# Mutating a minibinder against a Rhodospirillales signal transduction protein

The target was a signal transduction protein from Rhodospirillales.

Target sequence: MANRRLDEIVRRRNPVTLPLTATVQTACRLMRDRRIGAILVTEPDGRLVGLVTGRDIVTRVAAEALDAAATPLETIMTIQPDTLKPTAHAIDALRMMQDGGYRHMPIVDGDRIVGIVSSGDFLGMERARLDEETGFWEIM

Starting binder sequence: SEEERRYLRRVQRAREIYLALVQALQKLEAKNGGNGNNDLIDFIRDIVEHSEREYERARDAYERVVAAQ

Here is the predicted structure of the unmutated complex.
């Protein structure tokens, strides 16, 4: 199985974004309806400024029993999340996810949001290839 | 073995996540039961269900590794 480029993985998918001022309630509804685990948060000009995941909602909203309708995303989002370029490869994203404990990685080209990948987007052989290549480099 | 320990850590992490989610849901249901936060509660319920399956898968994988050693 080839090590795919990230632009190939996110092709034909529109990333789901919300503005800074959108609420956690809106994010929850959207994430359930679209069956996605993360929302990209943007400035009015479309620039990526934050990331909100299901884990963030659990730990920062639900665990604190906050009112989702009254809680803006900007108050609980991960500010300036790590990103990768669309020309990067699946192995690069998997490495960052494993090293950082992330399940989601935004794909950005300059100021343009290209997409987002989750750990579920990768094929089993891409994951096995990561393990083999990591072991190879350790020997080298 | 290192492989057994690696799989055990995955089970422990998945268990911790699952239990934290259950606790968060219980707090929400106790405070907001049936009113106000329905979208959040529904969202958390879905996550709890998925995390339970992930915990079960991690446990099954660990048991297979132990049996193979």
């Amino acid at each position: 199985m080839a090590n795919r480029r990230l632009d190939e993985i996110v092709r034909r998918r529109n990333p789901v974004t919300l503005p800074l001022t959108a609420t956690v309630q809106t994010a929850c509804r959207l994430m359930r309806d679209r069956r996605i685990g993360a929302i990209l948060v943007t400035e009015p000009d479309g620039r990526l400024v934050g990331l909100v995941t299901g884990r963030d909602i659990v730990t920062r909203v639900a665990a604190e029993a906050l009112d989702a309708a009254a809680t803006p995303l900007e108050t609980i989002m991960t500010i300036q999340p790590d990103t990768l370029k669309p020309t990067a490869h699946a192995i690069d994203a998997l490495r960052m996810m494993q090293d950082g404990g992330y399940r989601h990685m935004p794909i950005v080209d300059g100021d343009r949001i290209v997409g987002i990948v989750s750990s579920g987007d990768f094929l089993g052989m891409e994951r096995a290839r990561l393990d083999e290549e990591t072991g190879f480099w350790e020997i080298m | 073995s290192e492989e057994e320990r690696r799989y055990l850590r995955r089970v422990q992490r998945a268990r911790e996540i699952y239990l934290a989610l259950v606790q968060a849901l219980q707090k929400l249901e106790a405070k907001n039961g049936g009113n106000g936060n329905n979208d959040l509660i529904d969202f958390i319920r879905d996550i709890v269900e998925h995390s339970e399956r992930e915990y079960e898968r991690a446990r099954d994988a660990y048991e297979r590794v132990v049996a193979a050693q």

All structures and binding outcomes described here are computational estimates, and none has been measured.

## 1. D39H and D46S

The starting binder served as the first working design. On its second helix, D39 touched target Q25 and formed a salt bridge with R29, while binder D46 paired with target R32. With histidine and serine in their places, the design came out far behind in the prediction and could not be placed reliably on the target. Removing acidic partners from both arginines was a plausible cause.

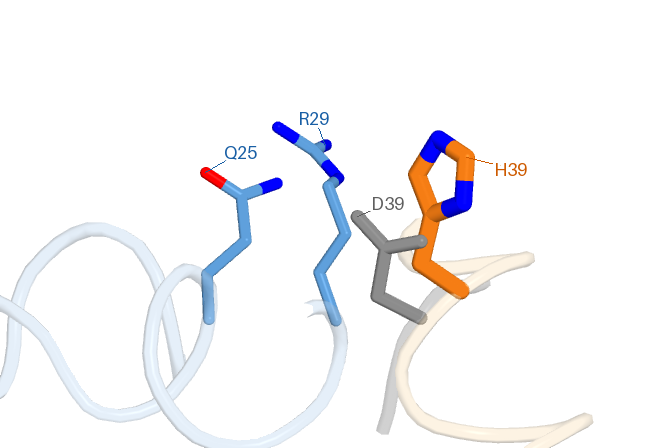
Binder D39H, overlaid on the earlier pose near target Q25 and R29, with the old side chain gray, the new one orange and target residues blue. Dashes in these pictures mark polar contacts in a single prediction; the description keeps to bonds found in a majority of the models.

## 2. D42L

Binder D42, on the second helix, lay against target R32 and formed a salt bridge with it. Leucine was predicted to be tolerated but brought no gain, so it was not kept. It still touched R32, and the binder shifted, bringing its I47 against target M140. This salt bridge therefore appeared dispensable.

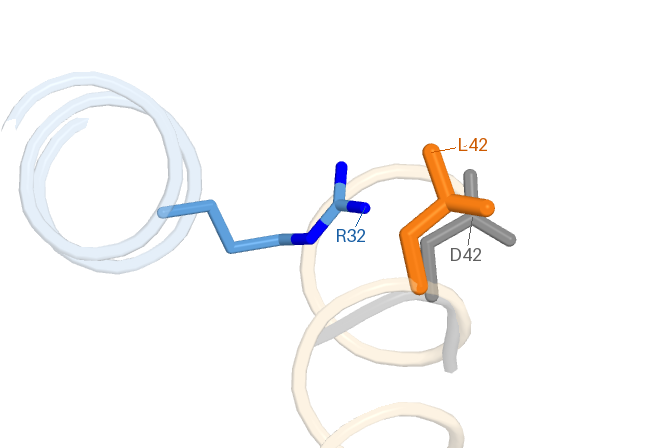
Binder D42L beside target R32.

## 3. F43W

Binder F43 projected from the second helix among target C28, M31, R32, G54 and I57. Changing it to tryptophan caused a large predicted loss. No dependable binding arrangement emerged, perhaps because the larger double ring did not fit this mostly nonpolar pocket.

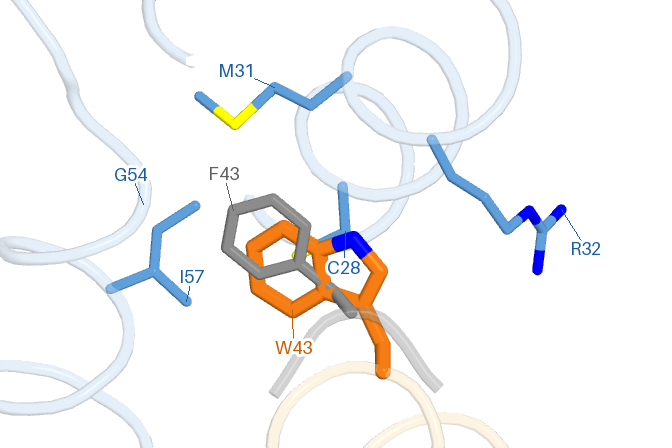
Binder F43W among target C28, M31, R32, G54 and I57.

## 4. K27R and F43L

Binder K27, on the first helix, only grazed target A63, whereas binder F43 occupied the pocket. The arginine and leucine pair underperformed badly in silico, leaving the binder's position uncertain. Since K27R preserved the charge at a marginal contact, an underfilled pocket was the likelier explanation, though neither mutation was tested alone.

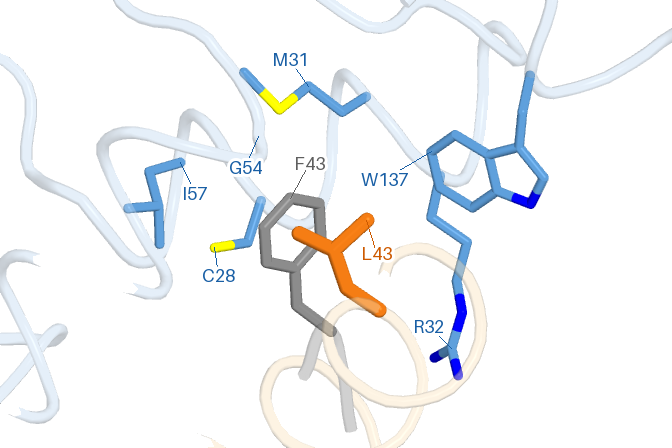
Binder F43L with target C28, M31, R32, G54, I57 and W137.

## 5. K31W and D46Q

Binder K31, on the first helix, rested against target A65, and binder D46 paired with target R32. Substituting tryptophan and glutamine was predicted to be severely damaging, and no trustworthy complex formed in the model. Glutamine can form hydrogen bonds but lacks the charge for a salt bridge. That loss may have mattered, as may the bulk of tryptophan.

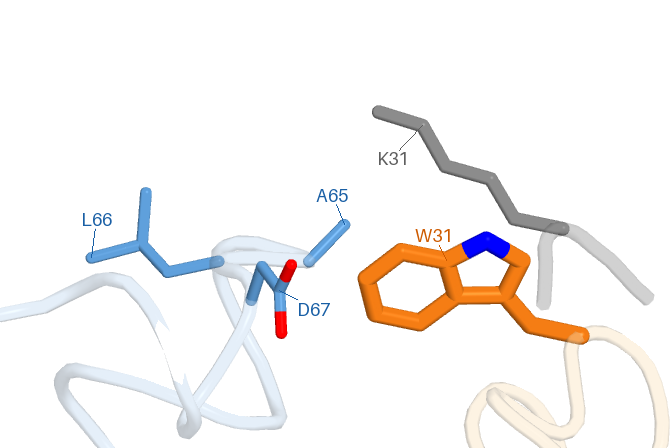
Binder K31W near target A65, L66 and D67.

## 6. L40I and I47Y

On the binder's second helix, L40 contacted target C28, V61 and A68, while I47 sat against target G54. The design with isoleucine and tyrosine came out far behind in the prediction, with its placement unresolved. Isoleucine branches closer to the backbone than leucine, and tyrosine needs more room than isoleucine, so either could have spoiled a close fit.

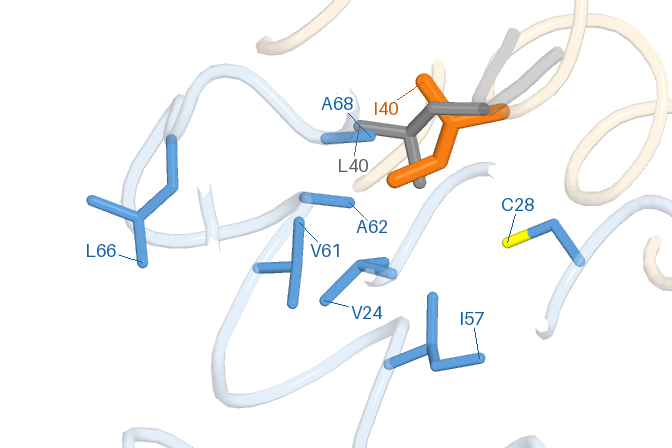
Binder L40I among target V24, C28, I57, V61, A62, L66 and A68.

## 7. D39Y and D42E

Binder D39 and D42 formed salt bridges with target R29 and R32, respectively. Replacing them with tyrosine and glutamate produced a large predicted loss and no credible docking. Tyrosine traded a charge for a bulky ring, while glutamate moved a charge farther from the helix. Their effects could not be separated.

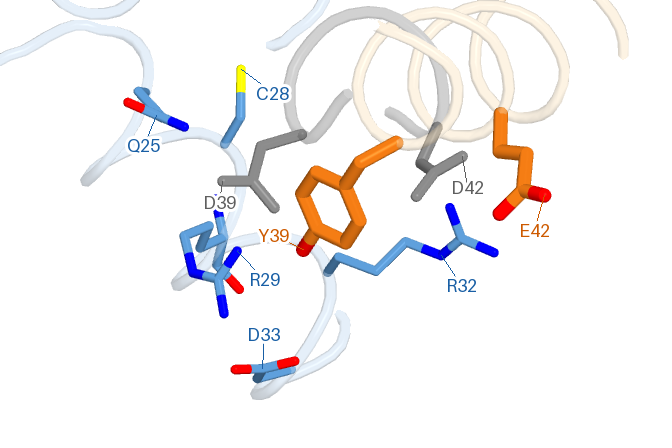
Binder D39Y and D42E with target Q25, C28, R29, R32 and D33.

## 8. R13D and D39H

Binder R13, on the first helix, lay near the similarly charged target R55, and binder D39 contacted target Q25 and R29. With aspartate and histidine at these positions, the design came out about level in the prediction and was not kept.

The binder shifted, and its D13 made no lasting contact. Its H39 touched target Q25 and R29 without the salt bridge. This cast suspicion on D46S in design 1, although relief of charge repulsion by R13D might have masked a cost of histidine here.

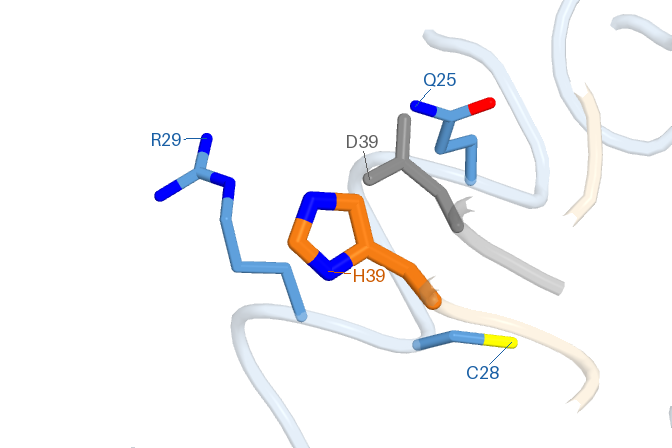
Binder D39H beside target Q25, C28 and R29.

## 9. L28K

Binder L28, on the first helix, leaned against target A62. Lysine at this position underperformed by a wide margin in silico. The model yielded no reliable interface, possibly because a charged group was costly to accommodate against this nonpolar patch.

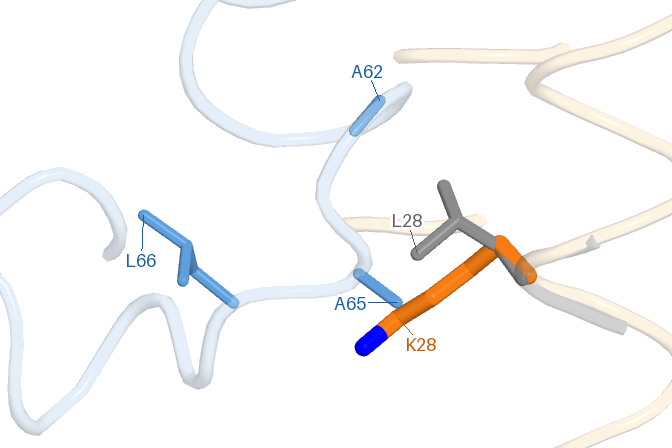
Binder L28K, overlaid on the earlier pose near target A62, A65 and L66.

## 10. I47T

Binder I47 covered target G54, a residue whose lack of a side chain allows a close approach. Threonine was predicted to be highly damaging, and the binding arrangement became uncertain. Being smaller and more polar, it probably covered this surface less well.

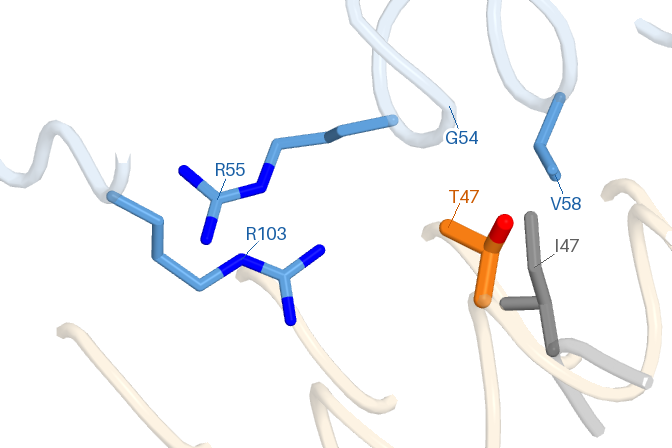
Binder I47T with target G54, R55, V58 and R103.

## 11. E4V and D42L

Binder E4, early in the first helix, had no consistent target contact, while binder D42 paired with target R32. Valine and leucine together were predicted to be tolerated, without enough benefit to replace the working design. Binder V4 remained out of contact, L42 touched target R32, and binder L28 lost its contact with target A62. As in design 2, the charge at position 42 seemed optional.

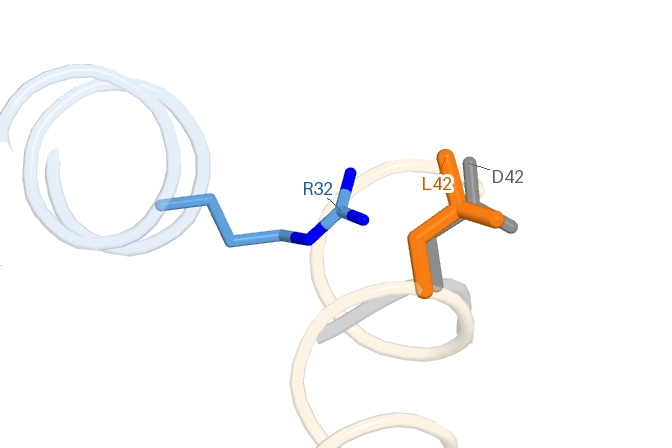
Binder D42L next to target R32.

## 12. K31E and N37H

Binder K31 touched target A65, and N37, in the loop between the binder's helices, hydrogen-bonded to the backbone of target L66 and A68. Introducing glutamate and histidine led to a large predicted loss, with no well-defined complex. Backbone hydrogen bonds demand precise geometry, which histidine may not have matched. The charge reversal near target D67 could also have contributed.

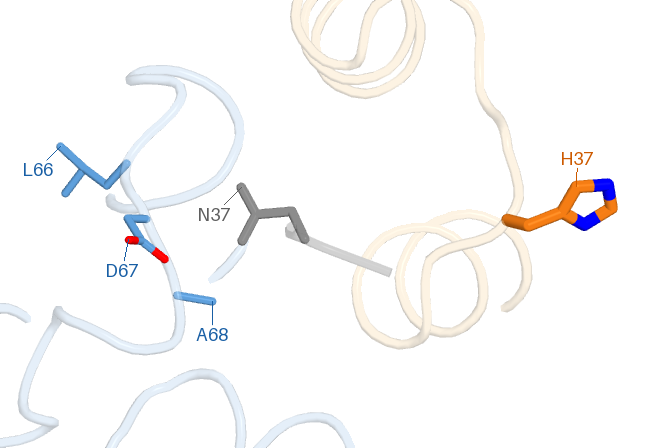
Binder N37H, overlaid on the earlier pose near target L66, D67 and A68.

## 13. F43V

Valine replaced binder F43, whose ring reached target C28, M31, R32, G54 and I57. In the prediction this design came out far behind and could not be positioned with confidence. Valine probably left much of the pocket empty. Together with the tryptophan and leucine designs, this suggested that the pocket required a particular shape as well as hydrophobicity.

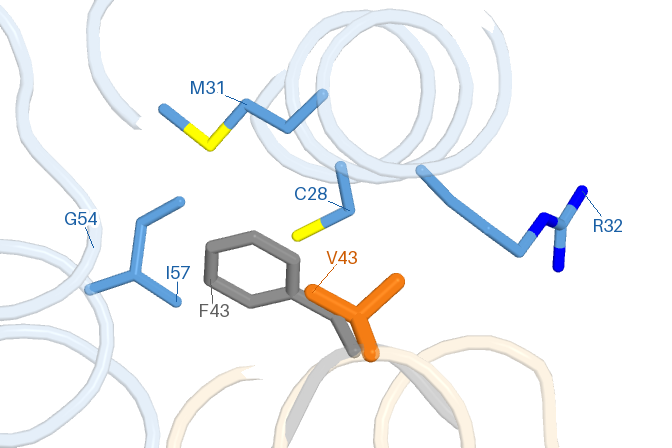
Binder F43V among target C28, M31, R32, G54 and I57.

## 14. I44P

Binder I44, within the second helix, nestled against target V58 and A62. Proline was predicted to be very damaging and gave no convincing interface. It cannot donate a backbone hydrogen bond, so it likely distorted the helix as well as removing nonpolar contact.

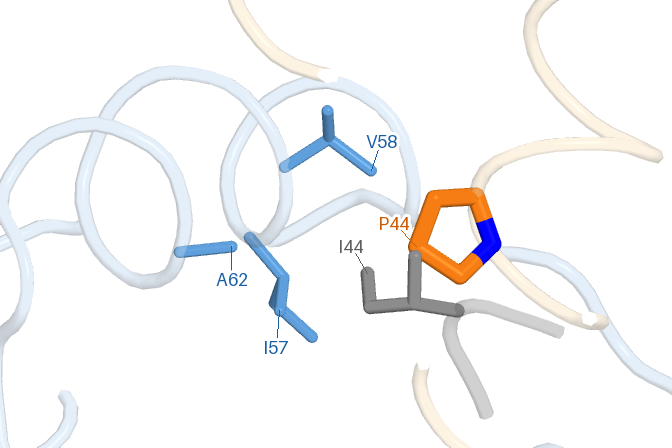
Binder I44P near target I57, V58 and A62.

## 15. D39E and E54F

Binder D39 touched target Q25 and paired with R29, while E54, farther along the binder's second helix, had no stable target contact. The design with glutamate and phenylalanine came out ahead in the prediction and became the working design.

Binder E39 still touched target Q25 and R29, though without a salt bridge in this model. Binder F54 lay against target E133 and F136, and binder L28 gained contact with target A65. The new aromatic contact was a plausible source of the gain, but neither mutation was isolated.

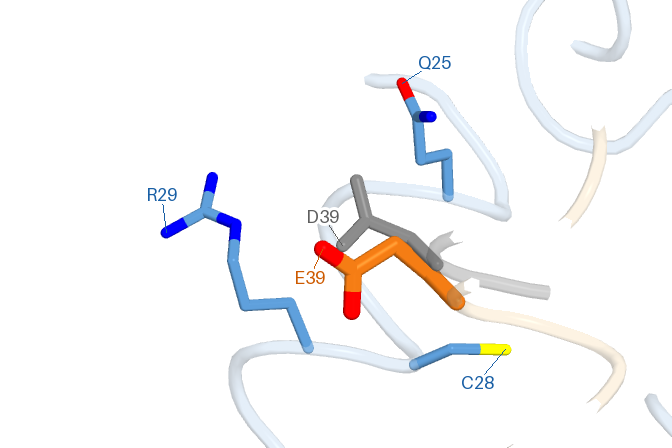
Binder D39E beside target Q25, C28 and R29.

## 16. A24V

Binder A24, on the first helix, made no persistent contact with the target. With valine there, the design outperformed the working design in silico, and the mutation was kept alongside D39E and E54F.

The valine reached target A62 and A63. Binder L21 gained contact with target F136, while binder L28 lost contact with target A62. The extra methyl groups probably filled a small nonpolar gap.

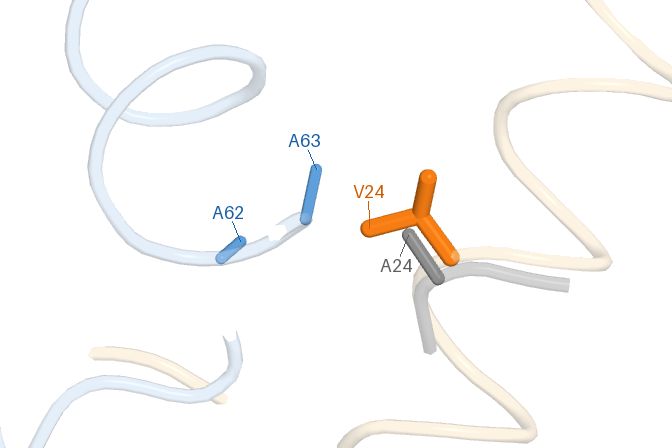
Binder A24V against target A62 and A63.

## The final design

Design 16, carrying A24V, D39E and E54F, was the best overall. It came out far ahead of the starting binder in the prediction, with a confidently modelled interface.

Final binder sequence: SEEERRYLRRVQRAREIYLALVQVLQKLEAKNGGNGNNELIDFIRDIVEHSERFYERARDAYERVVAAQ

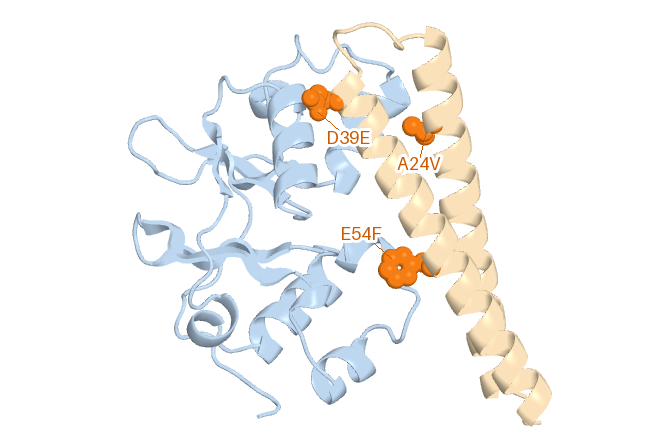
The final complex, with the target pale blue, the binder pale orange and side chains that differ from the start as orange spheres.

## What the predictions favored for this target

The predictions favored a closely fitted nonpolar core on the binder's second helix. Phenylalanine at position 43 suited the pocket around target C28, M31 and I57, supported by binder L40, I44 and I47. On the first helix, L21, V24 and L28 supplied aliphatic side chains for target V58, A62, A63 and A65.

The best design also covered target F136 with binder I17, L21, I47, H50, S51 and F54. This suggested value in an aromatic residue at position 54, although it arrived together with D39E.

Among the polar contacts, the favored designs kept binder N37 for the target backbone and D46 for target R32, though both were only ever mutated alongside another residue. Binder E39 formed a salt bridge with target R29 in the final model, but the charges at positions 39 and 42 looked more negotiable.

The predictions argued against resizing binder F43, placing a charge at 28, using a small polar residue at 47, or interrupting the second helix with proline. They favored preserving the core and adding nonpolar contact at its edges.